Designing a minibinder against ribosomal-protein-alanine N-acetyltransferase

The target is ribosomal-protein-alanine N-acetyltransferase from the Terrabacteria group: MKVKIGDFEIRNATEDDVGEILDIDKTVFSTIWSPSFLRQQLRSEKCFHRVLNKNGMIIGHSGLMRLHDEGHITTMAIKPENQNSGLGSLLLADLCSLAIDSDLKGITLEVRVGNLKAQGLYRKFGFIPAGVRSNYYSDTGEDALIMWLTDLPNKKVIKIVESTFRNSLVQKV

The starting minibinder is: MSIIEIFKELFKELLQEMVEEHGMPKEEAEEILREFEEKIKSKGITSEDALQKLYDEFHEKIEKKYKNR

Every structure and binding outcome here is a computed prediction, and none is measured.

1. Q: Binder His59, on helix 3, only grazes target Ser36. What does His59Gln do to binding? A: Nothing notable; predicted binding holds steady. Gln59 rests against Ser36 and hydrogen-bonds to its backbone, but binder Gln52 loses a hydrogen bond to target Ser34, so the changes may cancel. The starting sequence remains the template, the best design so far.

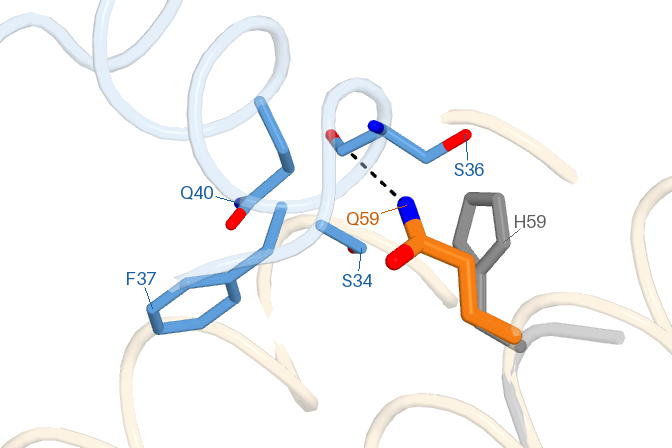
His59Gln is shown near target Ser34, Ser36, Phe37 and Gln40, with the old side chain gray, the new one orange and target residues blue. Each close-up shows one of several predicted models, with close polar atoms joined by dashes; only those that persist from model to model count as bonds in the text.

2. Q: Binder Phe7, on helix 1, lies against target Phe37, and the binder's loop residue Ser47 brushes target Tyr136. Where does a design with Phe7Met and Ser47Leu stand relative to the template? A: Far behind it in predicted binding. Met7 still meets Phe37, and Leu47 contacts target Tyr136 and Ser138. Losing an aromatic ring beside Phe37 may be costly, but either mutation could be responsible.

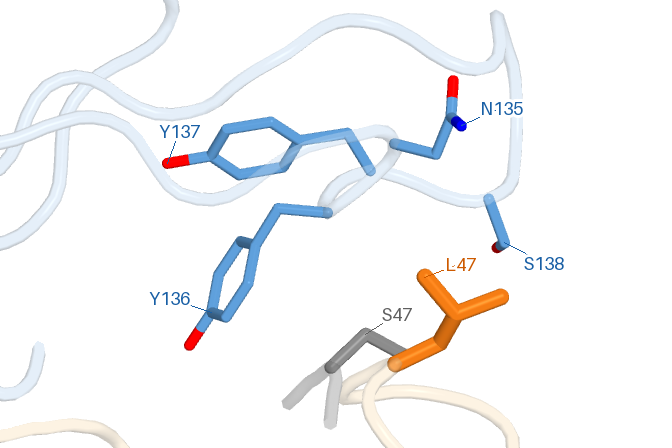
Ser47Leu is shown beside target Asn135, Tyr136, Tyr137 and Ser138.

3. Q: On helix 1, binder Leu10 nestles among target Phe37, Gln40, Gln41 and Met65, while binder Glu13 hydrogen-bonds to target Ser44 and forms a salt bridge with target Lys46. How do Leu10Gln and Glu13His affect the binder? A: It is predicted to underperform the template by a wide margin. The binder cannot be placed reliably, so its new contacts are unknown. Making a hydrophobic contact polar while removing a charge pair plausibly undermines this helix's hold.

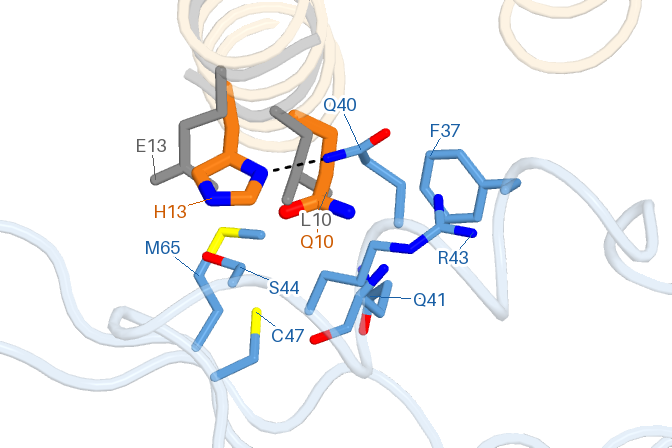
Leu10Gln and Glu13His are shown with target Phe37, Gln40, Gln41, Ser44 and Met65.

4. Q: Binder Leu14, on helix 1, skims target Gln40. Binder Asp49, on helix 3, touches target Thr31 and hydrogen-bonds to target Ser138. What consequence do Leu14Lys and Asp49Thr have? A: Predicted binding is about unchanged, and neither is kept. Lys14 contacts Gln40 but sits near the like charge of target Arg43. Thr49 hydrogen-bonds to Thr31 and Ser138, suggesting that another small polar residue can serve here.

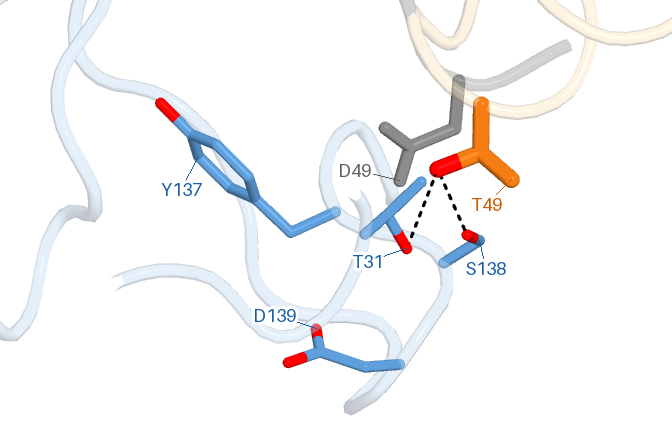
Asp49Thr is shown with target Thr31, Tyr137, Ser138 and Asp139.

5. Q: Binder Leu10 sits in the target patch around Phe37 and Met65, and Glu17, further along helix 1, forms a salt bridge with target Arg43. Do Leu10Gln and Glu17Ala raise, lower or preserve binding? A: They lower predicted binding sharply, leaving no dependable model of the complex. Leu10Gln is shared with design 3, which casts suspicion on it, although each design also removes a glutamate that pairs with the target.

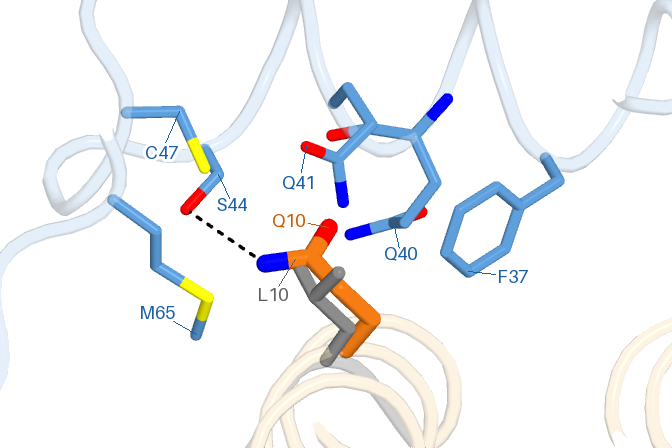
Leu10Gln is shown among target Phe37, Gln40, Gln41 and Met65.

6. Q: Binder Met1, in the N-terminal loop, lies against target Arg66, Leu67, Gly71 and His72. Binder Glu48, on helix 3, hydrogen-bonds to target Trp33. What do Met1Ser and Glu48Lys do to binding? A: They strengthen predicted binding, and both enter the template. Ser1 just reaches target Arg133, while Lys48 lies against target Trp33 and Tyr136. Binder Phe7 now meets Trp33 too, and binder Ser2 and Glu17 gain hydrogen bonds to target His72 and Gln40, respectively. Lysine's long, positively tipped chain may suit the aromatic rings, though neither mutation is tested alone.

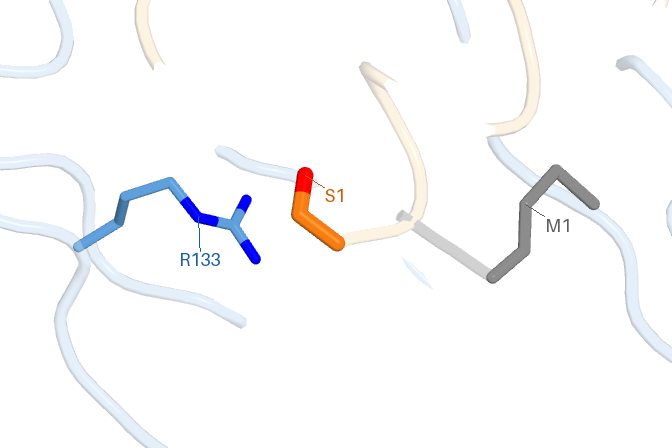
Met1Ser is shown near target Arg133, with the old binder laid onto the new pose.

7. Q: Binder Tyr55, on helix 3, leans on target Phe37. Where does Tyr55Leu stand relative to the template? A: Behind it, by prediction. Leu55 still touches Phe37, but contacts shift elsewhere, and binder Ser2 loses its hydrogen bond to target His72. A branched aliphatic side chain probably fits against Phe37 less well than a flat ring does.

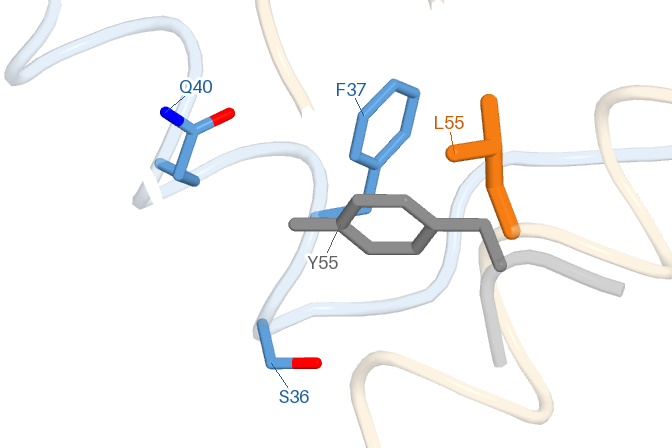
Tyr55Leu is shown with target Ser36, Phe37 and Gln40.

8. Q: Binder Ile3, early in helix 1, contacts target Tyr136. How does Ile3Phe affect the binder? A: It is predicted to underperform the template. Phe3 reaches target Arg133 as well as Tyr136, but binder Phe7 and Lys48 both come away from target Trp33. The larger ring may gain its own contact by displacing its neighbours.

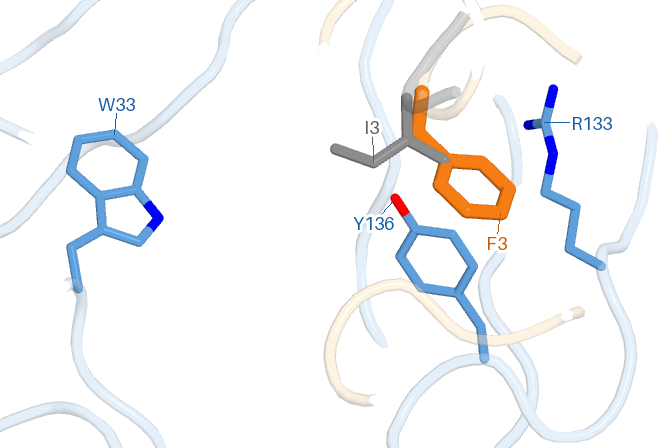
Ile3Phe is shown with target Trp33, Arg133 and Tyr136.

9. Q: Binder Glu13 hydrogen-bonds to target Ser44, as binder Asp49 does to target Ser138. What consequence do Glu13Ile and Asp49Phe have? A: Modelled binding becomes much weaker. Ile13 rests on Ser44 and Phe49 on target Thr31, but the hydrogen bonds vanish and binder Phe7 leaves target Trp33. These hydroxyl-bearing target residues likely prefer polar partners, though the cost cannot be divided between the mutations.

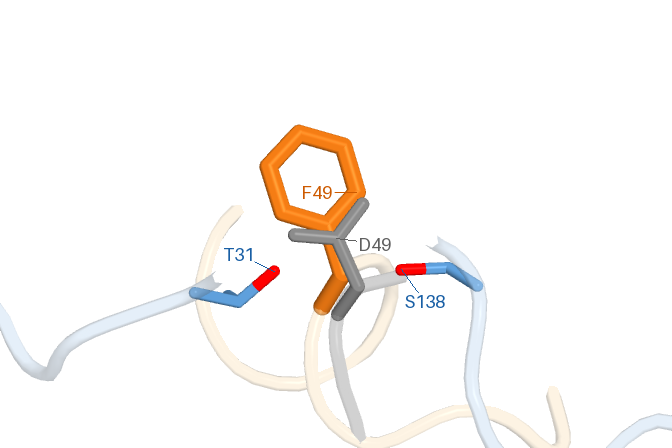
Asp49Phe is shown beside target Thr31 and Ser138.

10. Q: Binder Leu10 contacts target Phe37, Gln40, Gln41 and Met65. Binder Gln52, on helix 3, touches target Trp33 and Phe37 and hydrogen-bonds to target Ser34. Do Leu10Phe and Gln52Met raise, lower or preserve binding? A: They greatly lower computed binding. Phe10 trades Gln40 for target Cys47, and Met52 retains only Trp33. Excess bulk at position 10, the loss of glutamine's hydrogen-bonding amide, or both may be to blame.

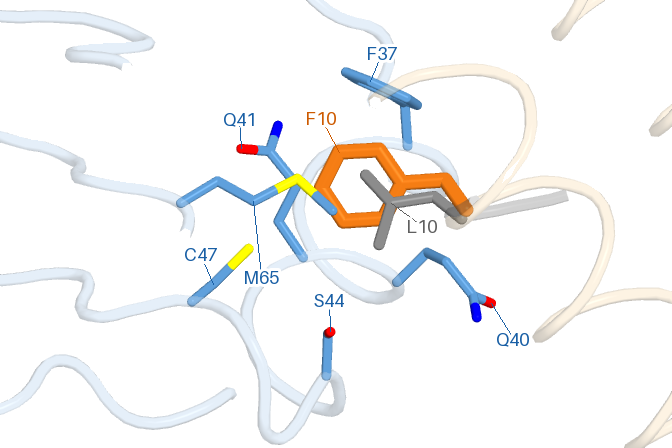
Leu10Phe is shown among target Phe37, Gln40, Gln41, Cys47 and Met65.

11. Q: In the binder loop before helix 3, Thr46 lightly touches target Arg133 and Tyr136, and Ser47 skirts target Asn135 and Tyr136. What do Thr46Asp and Ser47Thr do to binding? A: They strengthen it in the prediction, and both join the template. Asp46 forms a salt bridge with Arg133 and hydrogen-bonds to it through its own backbone. Thr47 settles against Tyr136, and binder Ser1 also hydrogen-bonds to Arg133. A complementary charge and an added methyl group may each help.

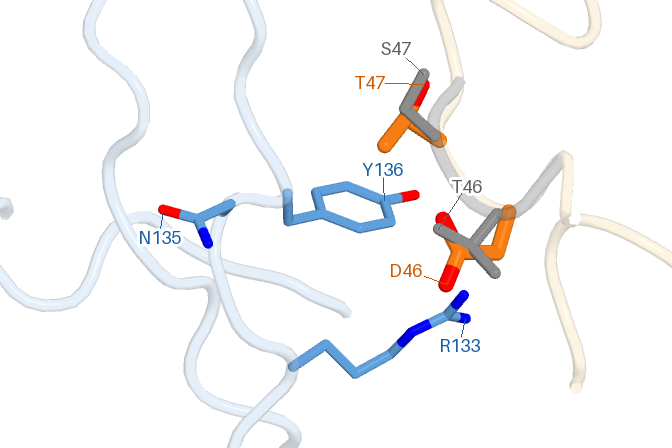
Thr46Asp and Ser47Thr are shown with target Arg133, Asn135 and Tyr136.

12. Q: The template's Tyr55 rests against target Phe37. Where does Tyr55Glu stand by comparison? A: Far behind in predicted binding. Glu55 still contacts Phe37, but binder Phe7 loses target Trp33, and binder Ser1 and Ser2 lose their hydrogen bonds to the target. A carboxylate is probably a poor partner for a nonpolar ring, and new contacts elsewhere do not appear to compensate.

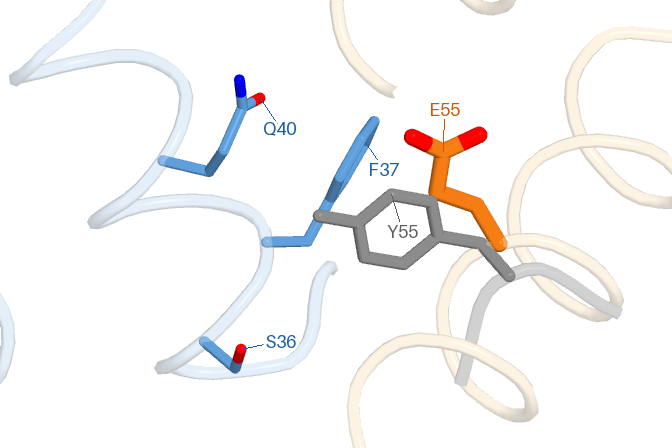
Tyr55Glu is shown with target Ser36, Phe37 and Gln40.

13. Q: Binder Ser2, in the N-terminal loop, hydrogen-bonds to target His72, and binder Lys48 lies on target Trp33. How do Ser2Arg and Lys48Gln affect the binder? A: It is expected to fall far short of the template. Arg2 gains a salt bridge with target Glu70 and touches target Leu67, Thr108 and Trp148. However, Gln48 only grazes Trp33, binder Phe7 leaves that ring, and binder Gln52 loses some contact with target Ser34. The losses around Trp33 may outweigh the gains, whichever mutation causes them.

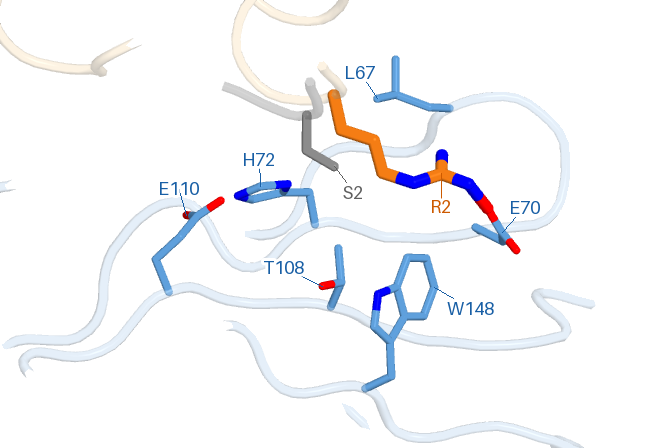
Ser2Arg is shown with target Leu67, Glu70, His72, Thr108 and Trp148.

14. Q: Binder Glu5, on helix 1, touches target Leu67, and binder Asp49 hydrogen-bonds to target Thr31 and Ser138. What consequence do Glu5Ala and Asp49Ile have? A: Predicted binding becomes weaker. Ala5 scarcely reaches Leu67, and Ile49 touches Thr31 without hydrogen-bonding. Either the shortened side chain or the missing polar group could account for the drop.

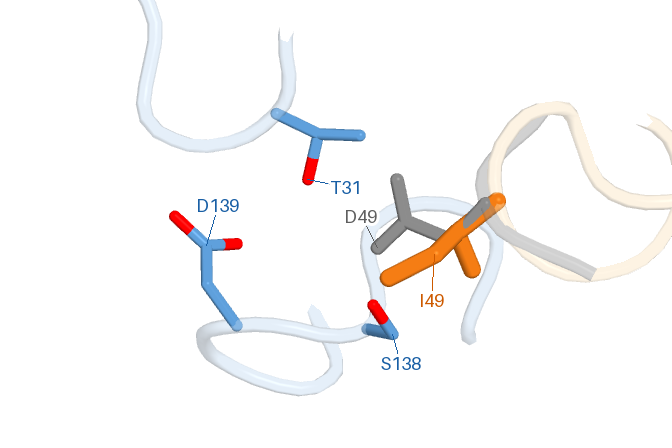
Asp49Ile is shown beside target Thr31, Ser138 and Asp139.

15. Q: Binder Phe7 sits against target Trp33 and Phe37. Does Phe7Lys raise, lower or preserve binding? A: It lowers predicted binding steeply. Lys7 keeps only Phe37, and binder Leu10 no longer fits snugly against target Gln40 and Gln41, although hydrogen bonds appear elsewhere. Because this mutation comes alone, it points directly to position 7, where a hydrophobic ring seems better suited to spanning the two target rings.

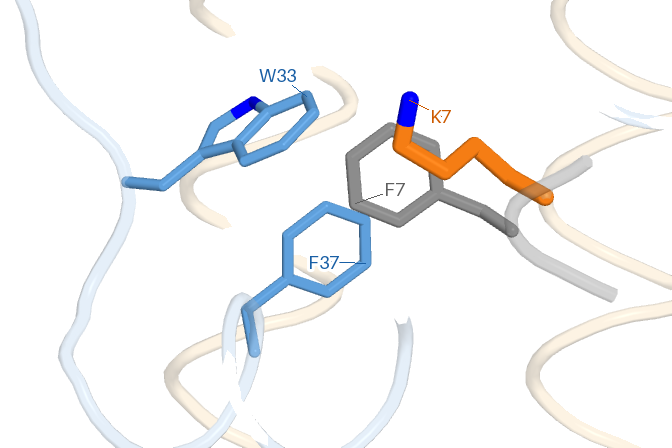
Phe7Lys is shown with target Trp33 and Phe37.

16. Q: Binder Asp49 hydrogen-bonds to target Thr31 and Ser138, and binder Tyr55 meets target Phe37. What do Asp49Thr and Tyr55Met do to binding? A: They weaken it in the model. Thr49 has no consistent partner, Met55 stays on Phe37, and binder Glu9 loses its salt bridge with target Lys46. Since Asp49Thr appears tolerated in design 4, the missing ring at position 55 is the likelier cause, though the surrounding sequence differs.

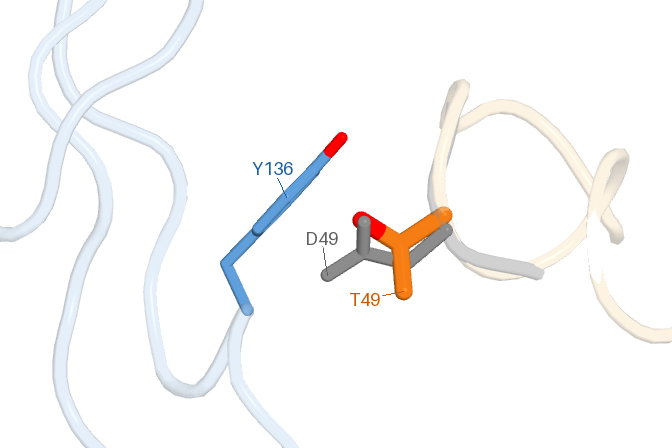
Asp49Thr is shown near target Tyr136, with the old binder laid onto the new pose.

17. Q: Binder Leu14 makes only glancing contact with target Gln40. Where does Leu14Ser stand relative to the template? A: About level in predicted binding, so the template stays. Ser14 touches Gln40 just as lightly, suggesting that this peripheral position contributes little.

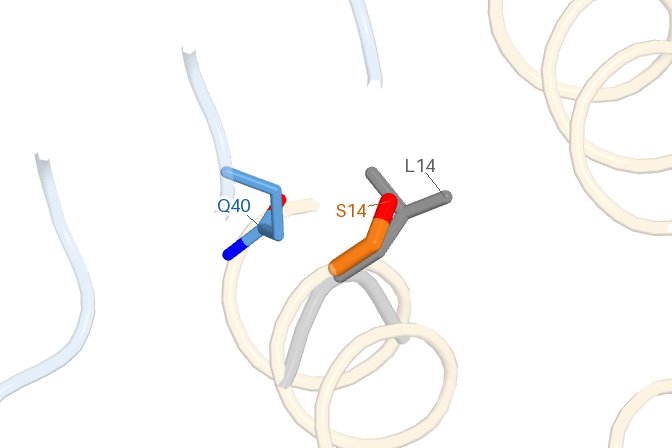
Leu14Ser is shown beside target Gln40.

18. Q: Binder Tyr55 has target Phe37 as its partner. How does Tyr55Trp affect the binder? A: It is predicted to outperform the template, and the mutation is kept. Trp55 holds Phe37, reaches target Gln40 and hydrogen-bonds to target Ser36, while binder Gln52 gives up some contact with target Ser34 and Phe37. The indole probably helps by offering a broader aromatic face along with a hydrogen-bond donor.

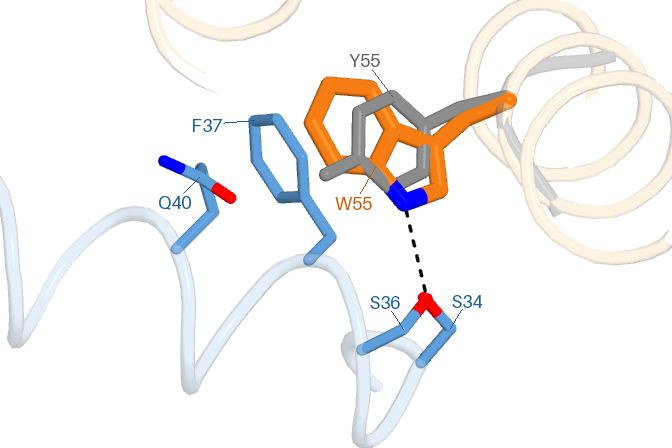
Tyr55Trp is shown with target Ser34, Ser36, Phe37 and Gln40.

The best design overall carries Met1Ser, Thr46Asp, Ser47Thr, Glu48Lys and Tyr55Trp. Its interface is confidently modelled, and it is predicted to bind far better than the starting minibinder.

Its sequence is: SSIIEIFKELFKELLQEMVEEHGMPKEEAEEILREFEEKIKSKGIDTKDALQKLWDEFHEKIEKKYKNR

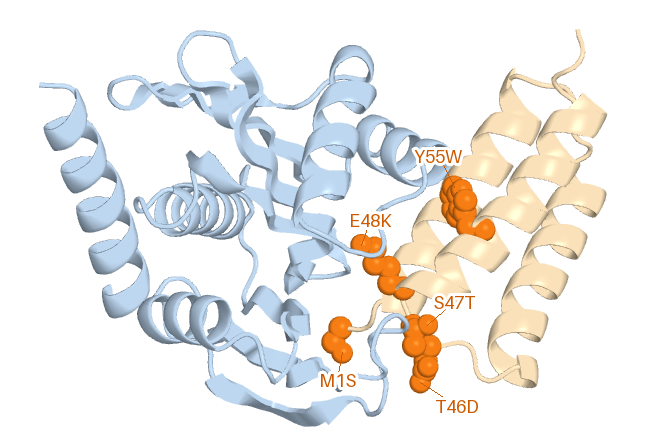
The final complex is shown with the target pale blue, the binder pale orange and the side chains that differ from the start as orange spheres.

For this target, the predictions favor a binder whose helices 1 and 3 cover target Trp33 and Phe37. The clearest preferences are for aromatic rings: phenylalanine at binder position 7 and tryptophan, ahead of tyrosine, at 55. Paired mutations also suggest leucine at 10, beside target Phe37 and Met65, with lysine at 48 and glutamine at 52 against target Trp33. Binder Ile3 and Thr47 contact target Tyr136, and the untested binder Ile6 meets target Met65 and His72.

Around this core, the favored design keeps polar partners. Binder Glu9 and Glu17 pair with target Lys46 and Arg43, while binder Glu13, Asp49 and Asp56 hydrogen-bond to target serines. Aspartate at binder position 46 may help near target Arg133, though that salt bridge is not among the final model's contacts. Binder position 14 appears tolerant.

The predictions disfavor lysine at binder position 7, a bulky ring at 3, and leucine or especially glutamate at 55. With less certainty, they also argue against polar or larger residues at 10 and hydrophobic replacements at 13, 49 and 52. New contacts at the edge appear to be a poor trade when they come with a looser fit around target Trp33.